The target was 6-carboxytetrahydropterin synthase from Phytoactinopolyspora mesophila: MSIHIDHDHMISRASTHHARRVHGHDWEVSWLPEQQLTRNKAITAMTLAEIVATKTADGGLHCDDPDWSLIDTLASELGLTGPAAVASLGA

The starting binder was a nanobody (VHH): QVQLVESGGGLAQAGGSLRLSCAASGRTSSILALAWFRQPPGKEREFVAAGFLRGGVSYYADSVKGRFTISRDNAKNTVYLQMNSLKPEDTAVYYCAAINTLGILDEEDYLYWGQGTQVTVSS

The site comprised the target's N-terminal strand and adjoining loop residues (M1 to D6) and a helical surface spanning R39 to L74. Binder S58 in CDR2 and framework Y60 and D62 paired with the N-terminal segment through backbone hydrogen bonds, while CDR2 and CDR3 side chains met the helices. Numbering is sequential along each chain and follows no antibody scheme; residues not marked as the target's belong to the binder.

All structures, and all effects on binding, were computed rather than measured. Each variant was made from and compared with the baseline, the best design up to that point.

The first variant, V57A/Y59I, altered CDR2. V57 had rested on target T47, E50 and I51, while Y59 had contacted target I3, I5 and I43 and hydrogen-bonded to the helix at I43 and T47. The pair was predicted to impair binding severely. No reliable pose emerged, possibly because smaller side chains left the space between strand and helix underfilled.

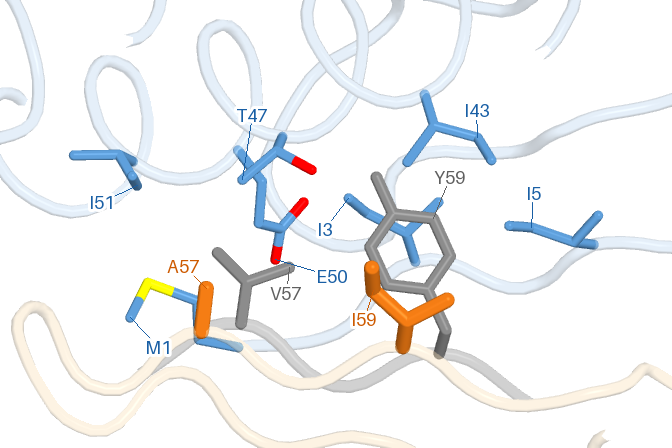
V57A/Y59I near target I3, I5, I43, T47, E50 and I51, with old side chains gray, new ones orange and target residues blue. Dashes in these pictures mark polar contacts in a single prediction; the text counts only contacts that most of the models share.

G56L/Y59R replaced the same tyrosine along with G56, which had only grazed target M1. Predicted binding was again greatly impaired, and the binder could not be placed with confidence. Arginine may have been a poor match for the target isoleucines around position 59, although the loss of glycine's flexibility could also have mattered.

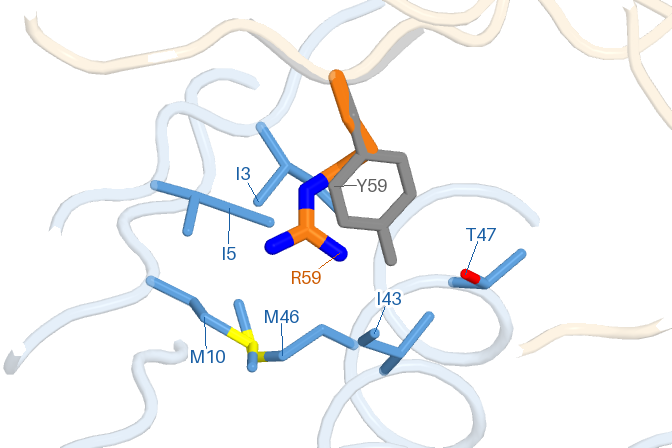
Y59R, overlaid on the baseline pose, among target I3, I5, I43 and T47.

R54H/D106N changed two charged residues. R54 in CDR2 had hydrogen-bonded to target P66 and S69 and lain against L70; D106 in CDR3 had formed a salt bridge with target R39. The edits were predicted to impair binding markedly. Without a dependable pose, the loss of these polar links was only a plausible explanation.

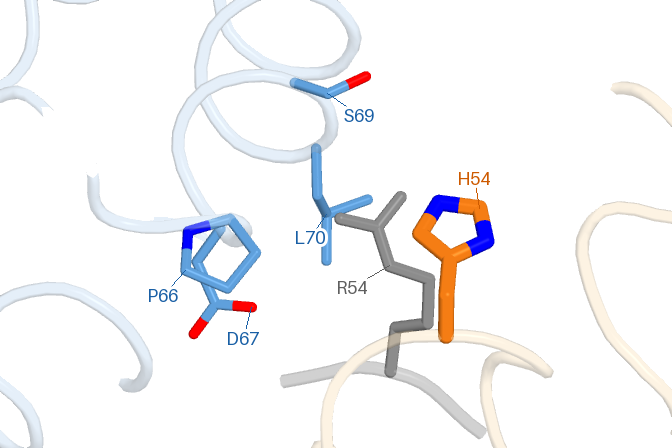
R54H beside target P66, D67, S69 and L70.

V57I/G103L enlarged the valine lying on target T47, E50 and I51 and a CDR3 glycine that had brushed target N40. A large impairment of binding was predicted, with no well-defined complex. Leucine may have suited the polar target N40 poorly, but its effect could not be separated from that of the isoleucine.

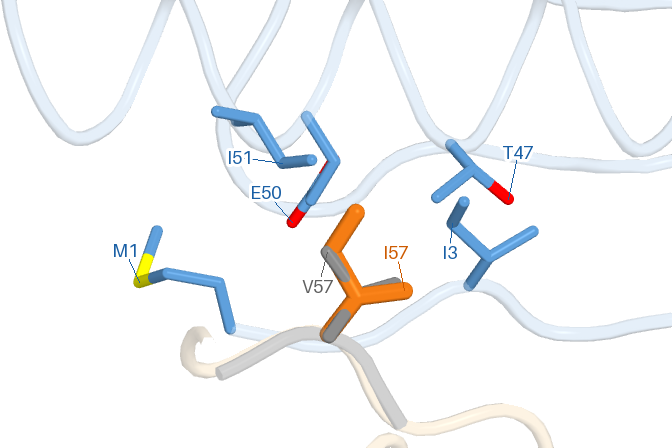
V57I, superimposed on the baseline pose, near target T47, E50 and I51.

G55Y/G103N gave side chains to two glycines with only marginal contacts, G55 to target I51, D67 and L70, and G103 to target N40. This variant was predicted to improve binding greatly and became the baseline. Y55 spread across target M1, I51, K55, D67 and L70, and both N103 and D106 hydrogen-bonded to target N40. L102 also reached target T47. The added packing and polar pairing apparently outweighed hydrogen bonds lost by R54 and Y59.

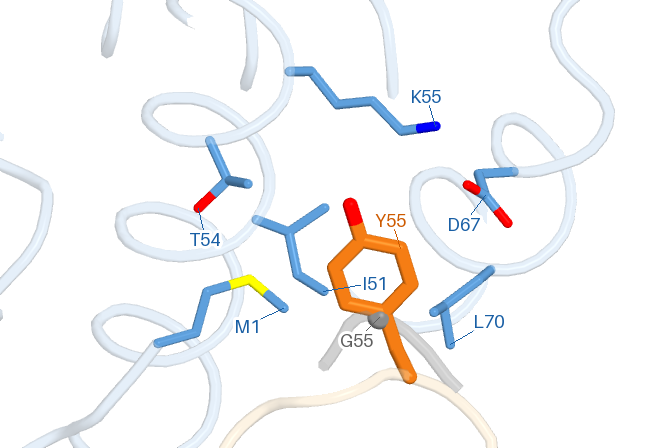
G55Y among target M1, I51, K55, D67 and L70.

In CDR3, L102Q/D106G replaced the leucine on target T47 and the aspartate that engaged target R39 and N40. Binding was predicted to be strongly impaired. Q102 merely skimmed the helices, and G106 hardly reached target R39. Losing both a nonpolar contact and the salt bridge probably cost more than Y59 recovered in hydrogen bonds to the helix backbone.

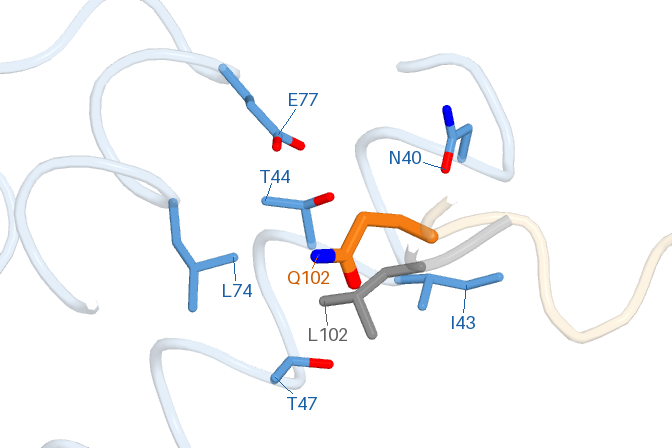
L102Q near target I43, T44, T47, L74 and E77.

Y55G/G56P removed the new tyrosine from its patch around target I51 and L70 and put proline in place of the glycine near target M1. The combination was predicted to impair binding heavily. P56 settled against target M1, but G55 kept no steady contact, suggesting that the proline could not make up for the missing ring.

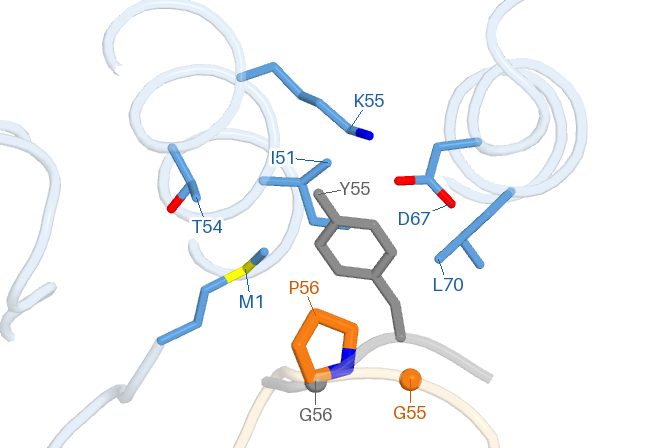
Y55G/G56P beside target M1, I51, K55, D67 and L70.

S58T/D106N changed the serine whose backbone paired with target M1 and I3, and the aspartate held by target R39 and N40. Here the calculation indicated greatly impaired binding. T58 still hydrogen-bonded to both partners, whereas N106 offered only a hydrogen bond to target R39. The likelier cause was the lost charge, since a neutral amide cannot form a salt bridge.

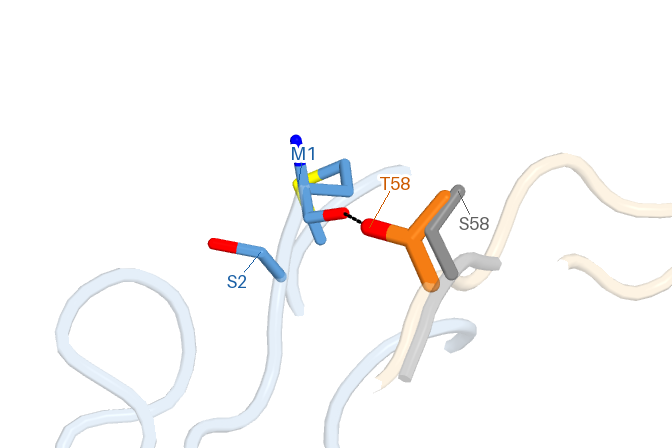
S58T next to target M1 and S2.

G56L/L102D altered the glycine bordering target M1 and the leucine resting on target T47. It was predicted to impair binding sharply. L56 contacted target M1, and D102 hydrogen-bonded to target T44 and touched L74, but its carboxylate lay close to target E77. Charge repulsion, added to the loss of a hydrophobic side chain, probably outweighed the new contacts.

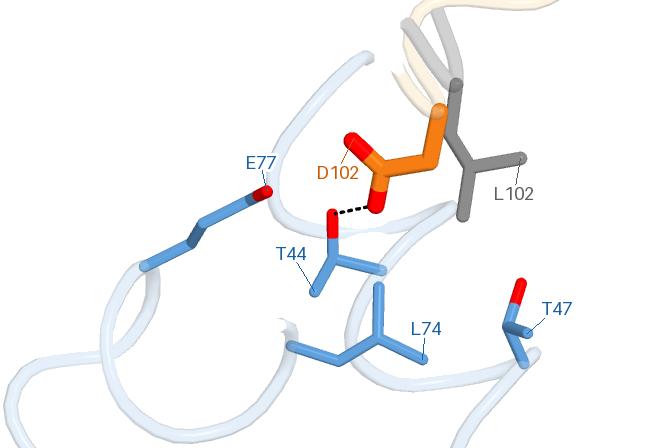
L102D among target T44, T47, L74 and E77.

Y55P/I104T exchanged the tyrosine stretching from target M1 to L70 and the CDR3 isoleucine on target I43. Severely impaired binding was predicted, and no trustworthy pose was found. Both edits reduced the surface available for hydrophobic packing, and proline may also have distorted CDR2.

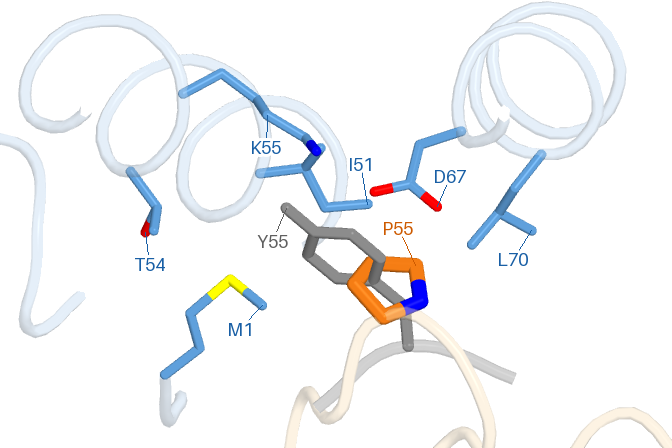
Y55P near target M1, I51, K55, D67 and L70.

A33V/S58T combined an edit in CDR1, where A33 had no persistent target contact, with another change of the serine paired to target M1 and I3. The variant was predicted to improve binding, and both edits were carried forward. T58 preserved the backbone pairing and added a hydrogen bond to the backbone of target M1. V33 still made no steady contact, and L105 lost target I5. The extra bond may have helped, but an indirect effect of V33 could not be excluded.

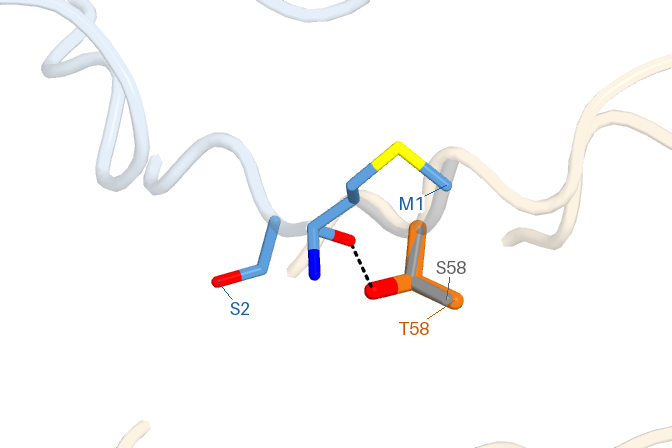
S58T alongside target M1 and S2.

I104W/L105N changed neighbouring CDR3 residues that had both lain on target I43, with L105 also contacting target R39. The predicted effect was to impair binding greatly, and the pose became uncertain. Tryptophan may have been too bulky, or asparagine too polar, for this aliphatic patch.

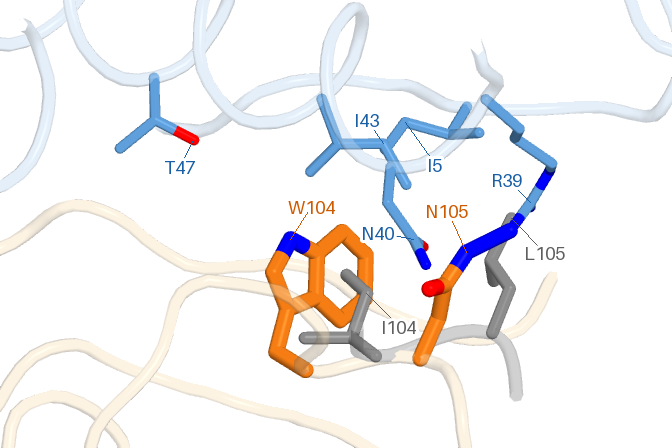
I104W/L105N near target I5, R39, N40, I43 and T47.

G56P/V57Y replaced the glycine at the edge of target M1 and the valine, which by then lay on target I3 and E50. Improved binding was predicted, making this the new baseline. P56 rested on target M1, while Y57 contacted target M1, I51, T54, D67 and L70 and hydrogen-bonded to D67. Y55 gave up target M1 and I51, but Y59 gained packing on target T47 and L102 on target L74. The longer side chain plausibly tied the two helices to CDR2, perhaps with proline steadying the loop.

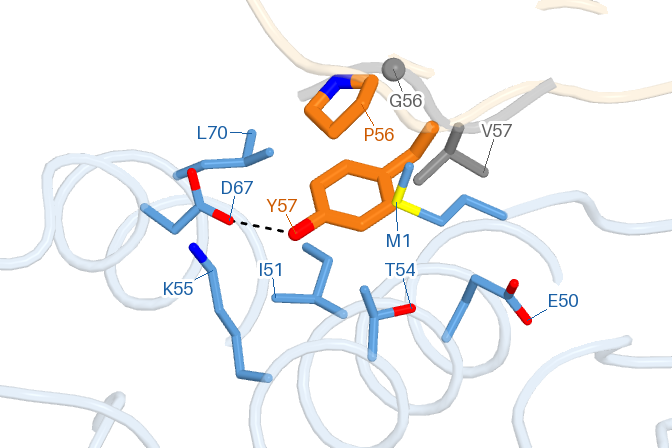
G56P/V57Y among target M1, I51, T54, D67 and L70.

P56D/I104F substituted the proline on target M1 and the isoleucine on target I43. Together the edits were predicted to impair binding severely. With no credible pose the cause remained open: aspartate would be a poor partner for methionine, and phenylalanine might have crowded the helix.

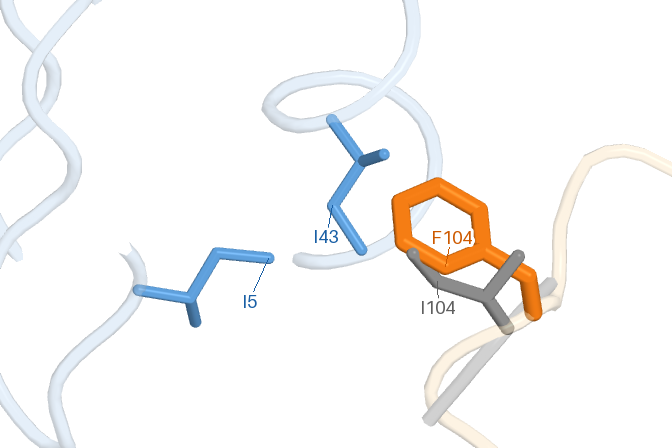
I104F, laid onto the baseline pose, beside target I5 and I43.

F52Y/Y57F added a hydroxyl to the CDR2 ring lying on target T47 and L70 and removed one from the tyrosine hydrogen-bonded to target D67. Predicted binding was strongly impaired. Y52 made only glancing contacts, and F57 kept target M1, I51 and L70 but lost T54 and D67. A hydroxyl may therefore have been useful at 57, unwelcome at 52, or both.

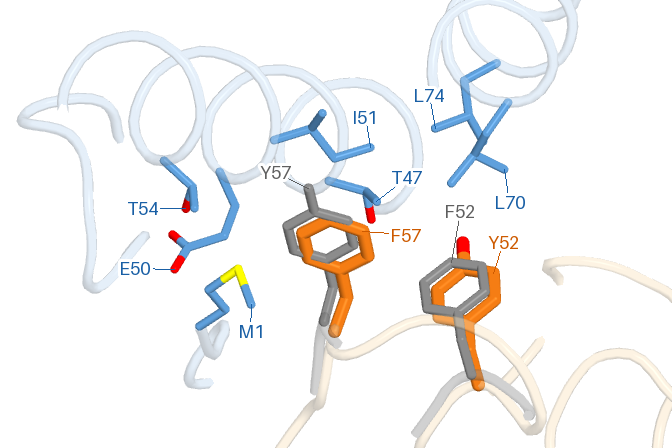
F52Y/Y57F near target M1, T47, I51, T54, L70 and L74.

Y59T/L102Q changed two residues that shared target T47. Y59 had hydrogen-bonded to it and also covered target I3 and I5, while L102 had extended to target L74. The variant was predicted to impair binding markedly and gave no settled pose. As with earlier edits at these positions, reduced hydrophobic packing was a reasonable inference.

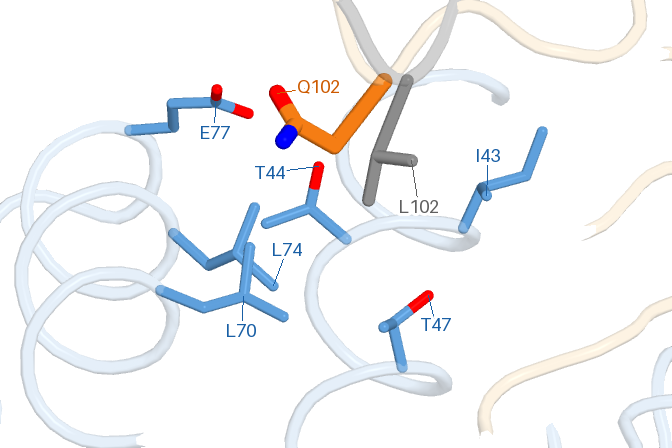
L102Q, overlaid on the baseline pose, near target T44, T47, L74 and E77.

L105T/D106Y replaced the leucine against target R39 and I43 and the aspartate bonded to target R39 and N40. It was predicted to impair binding, though less drastically than the preceding variant. T105 touched target I5 and hydrogen-bonded to R39, whereas Y106 found no lasting partner. The new hydrogen bond may have partly offset the missing salt bridge.

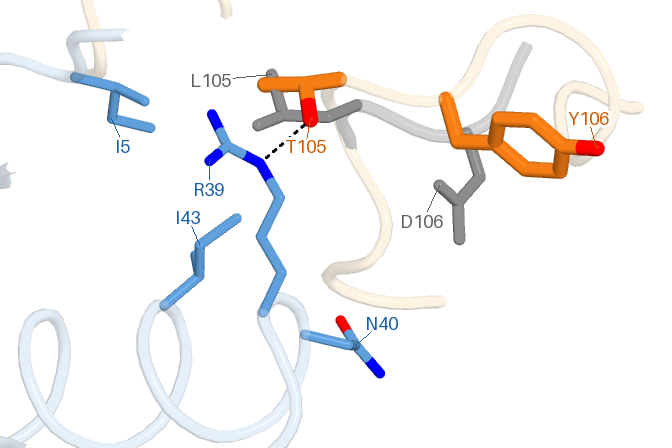
L105T/D106Y beside target I5, R39, N40 and I43.

Y55R/Y57P exchanged both tyrosines that lay on target D67 and L70, of which Y57 had also reached target M1, I51 and T54. A large impairment of binding was predicted. R55 formed a salt bridge with target D67 and stayed on L70, but P57 scarcely met target M1 and I51. The new charge pair apparently could not replace the broad aromatic contact.

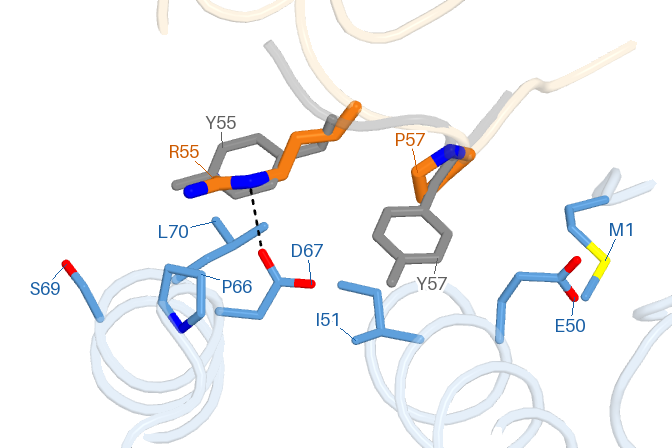
Y55R/Y57P near target M1, I51, D67 and L70.

Y55Q/L105Y altered the tyrosine on target D67 and L70 and the leucine on target R39 and I43. These edits were predicted to impair binding greatly. Y105 retained the leucine's partners and added target I5, but Q55 held only target L70. Y57 also lost target L70, and Y59 no longer packed against target T47. Looser CDR2 packing was a likely cause, although either edit could have produced it.

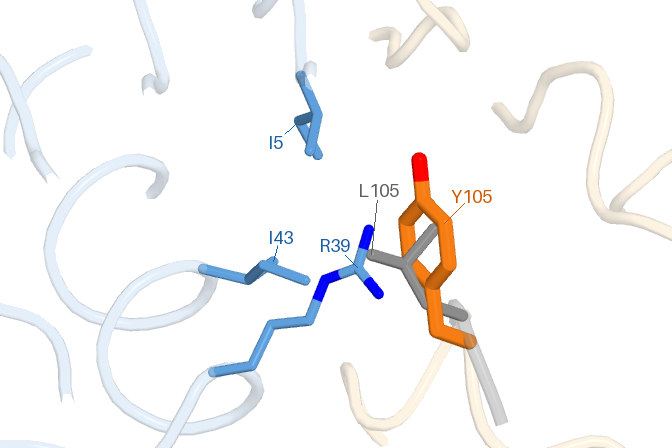
L105Y beside target I5, R39 and I43.

The best design overall carried A33V/G55Y/G56P/V57Y/S58T/G103N. Its interface was modelled with confidence, and its edits were predicted to improve binding greatly over the start.

Its sequence was: QVQLVESGGGLAQAGGSLRLSCAASGRTSSILVLAWFRQPPGKEREFVAAGFLRYPYTYYADSVKGRFTISRDNAKNTVYLQMNSLKPEDTAVYYCAAINTLNILDEEDYLYWGQGTQVTVSS

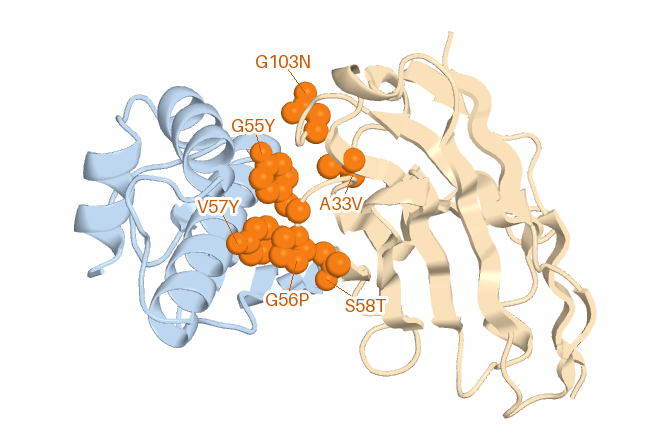
The final complex, with the target pale blue, the binder pale orange and the side chains that differ from the start as orange spheres.

Taken together, the predictions favored a binder that paired its backbone with the target's N-terminal strand through T58, Y60 and D62 and covered the adjacent helices with aromatic CDR2 side chains. These were F52 on target T47 and L70, Y55 and Y57 around target D67 and L70, and Y59 between the strand and target T47, with both Y57 and Y59 supplying hydrogen bonds. P56 covered target M1. In CDR3, they favored aliphatic residues at 102, 104 and 105 against target I43, T47 and L74, asparagine at 103 for target N40, and aspartate at 106 for target R39.

The predictions disfavored variants that removed a tyrosine from 55, 57 or 59, gave up the charge at 106, placed an acid near target E77, or put polar or aromatic residues in the aliphatic CDR3 positions. Because every variant carried two edits, these preferences were better supported as a pattern than for any single residue.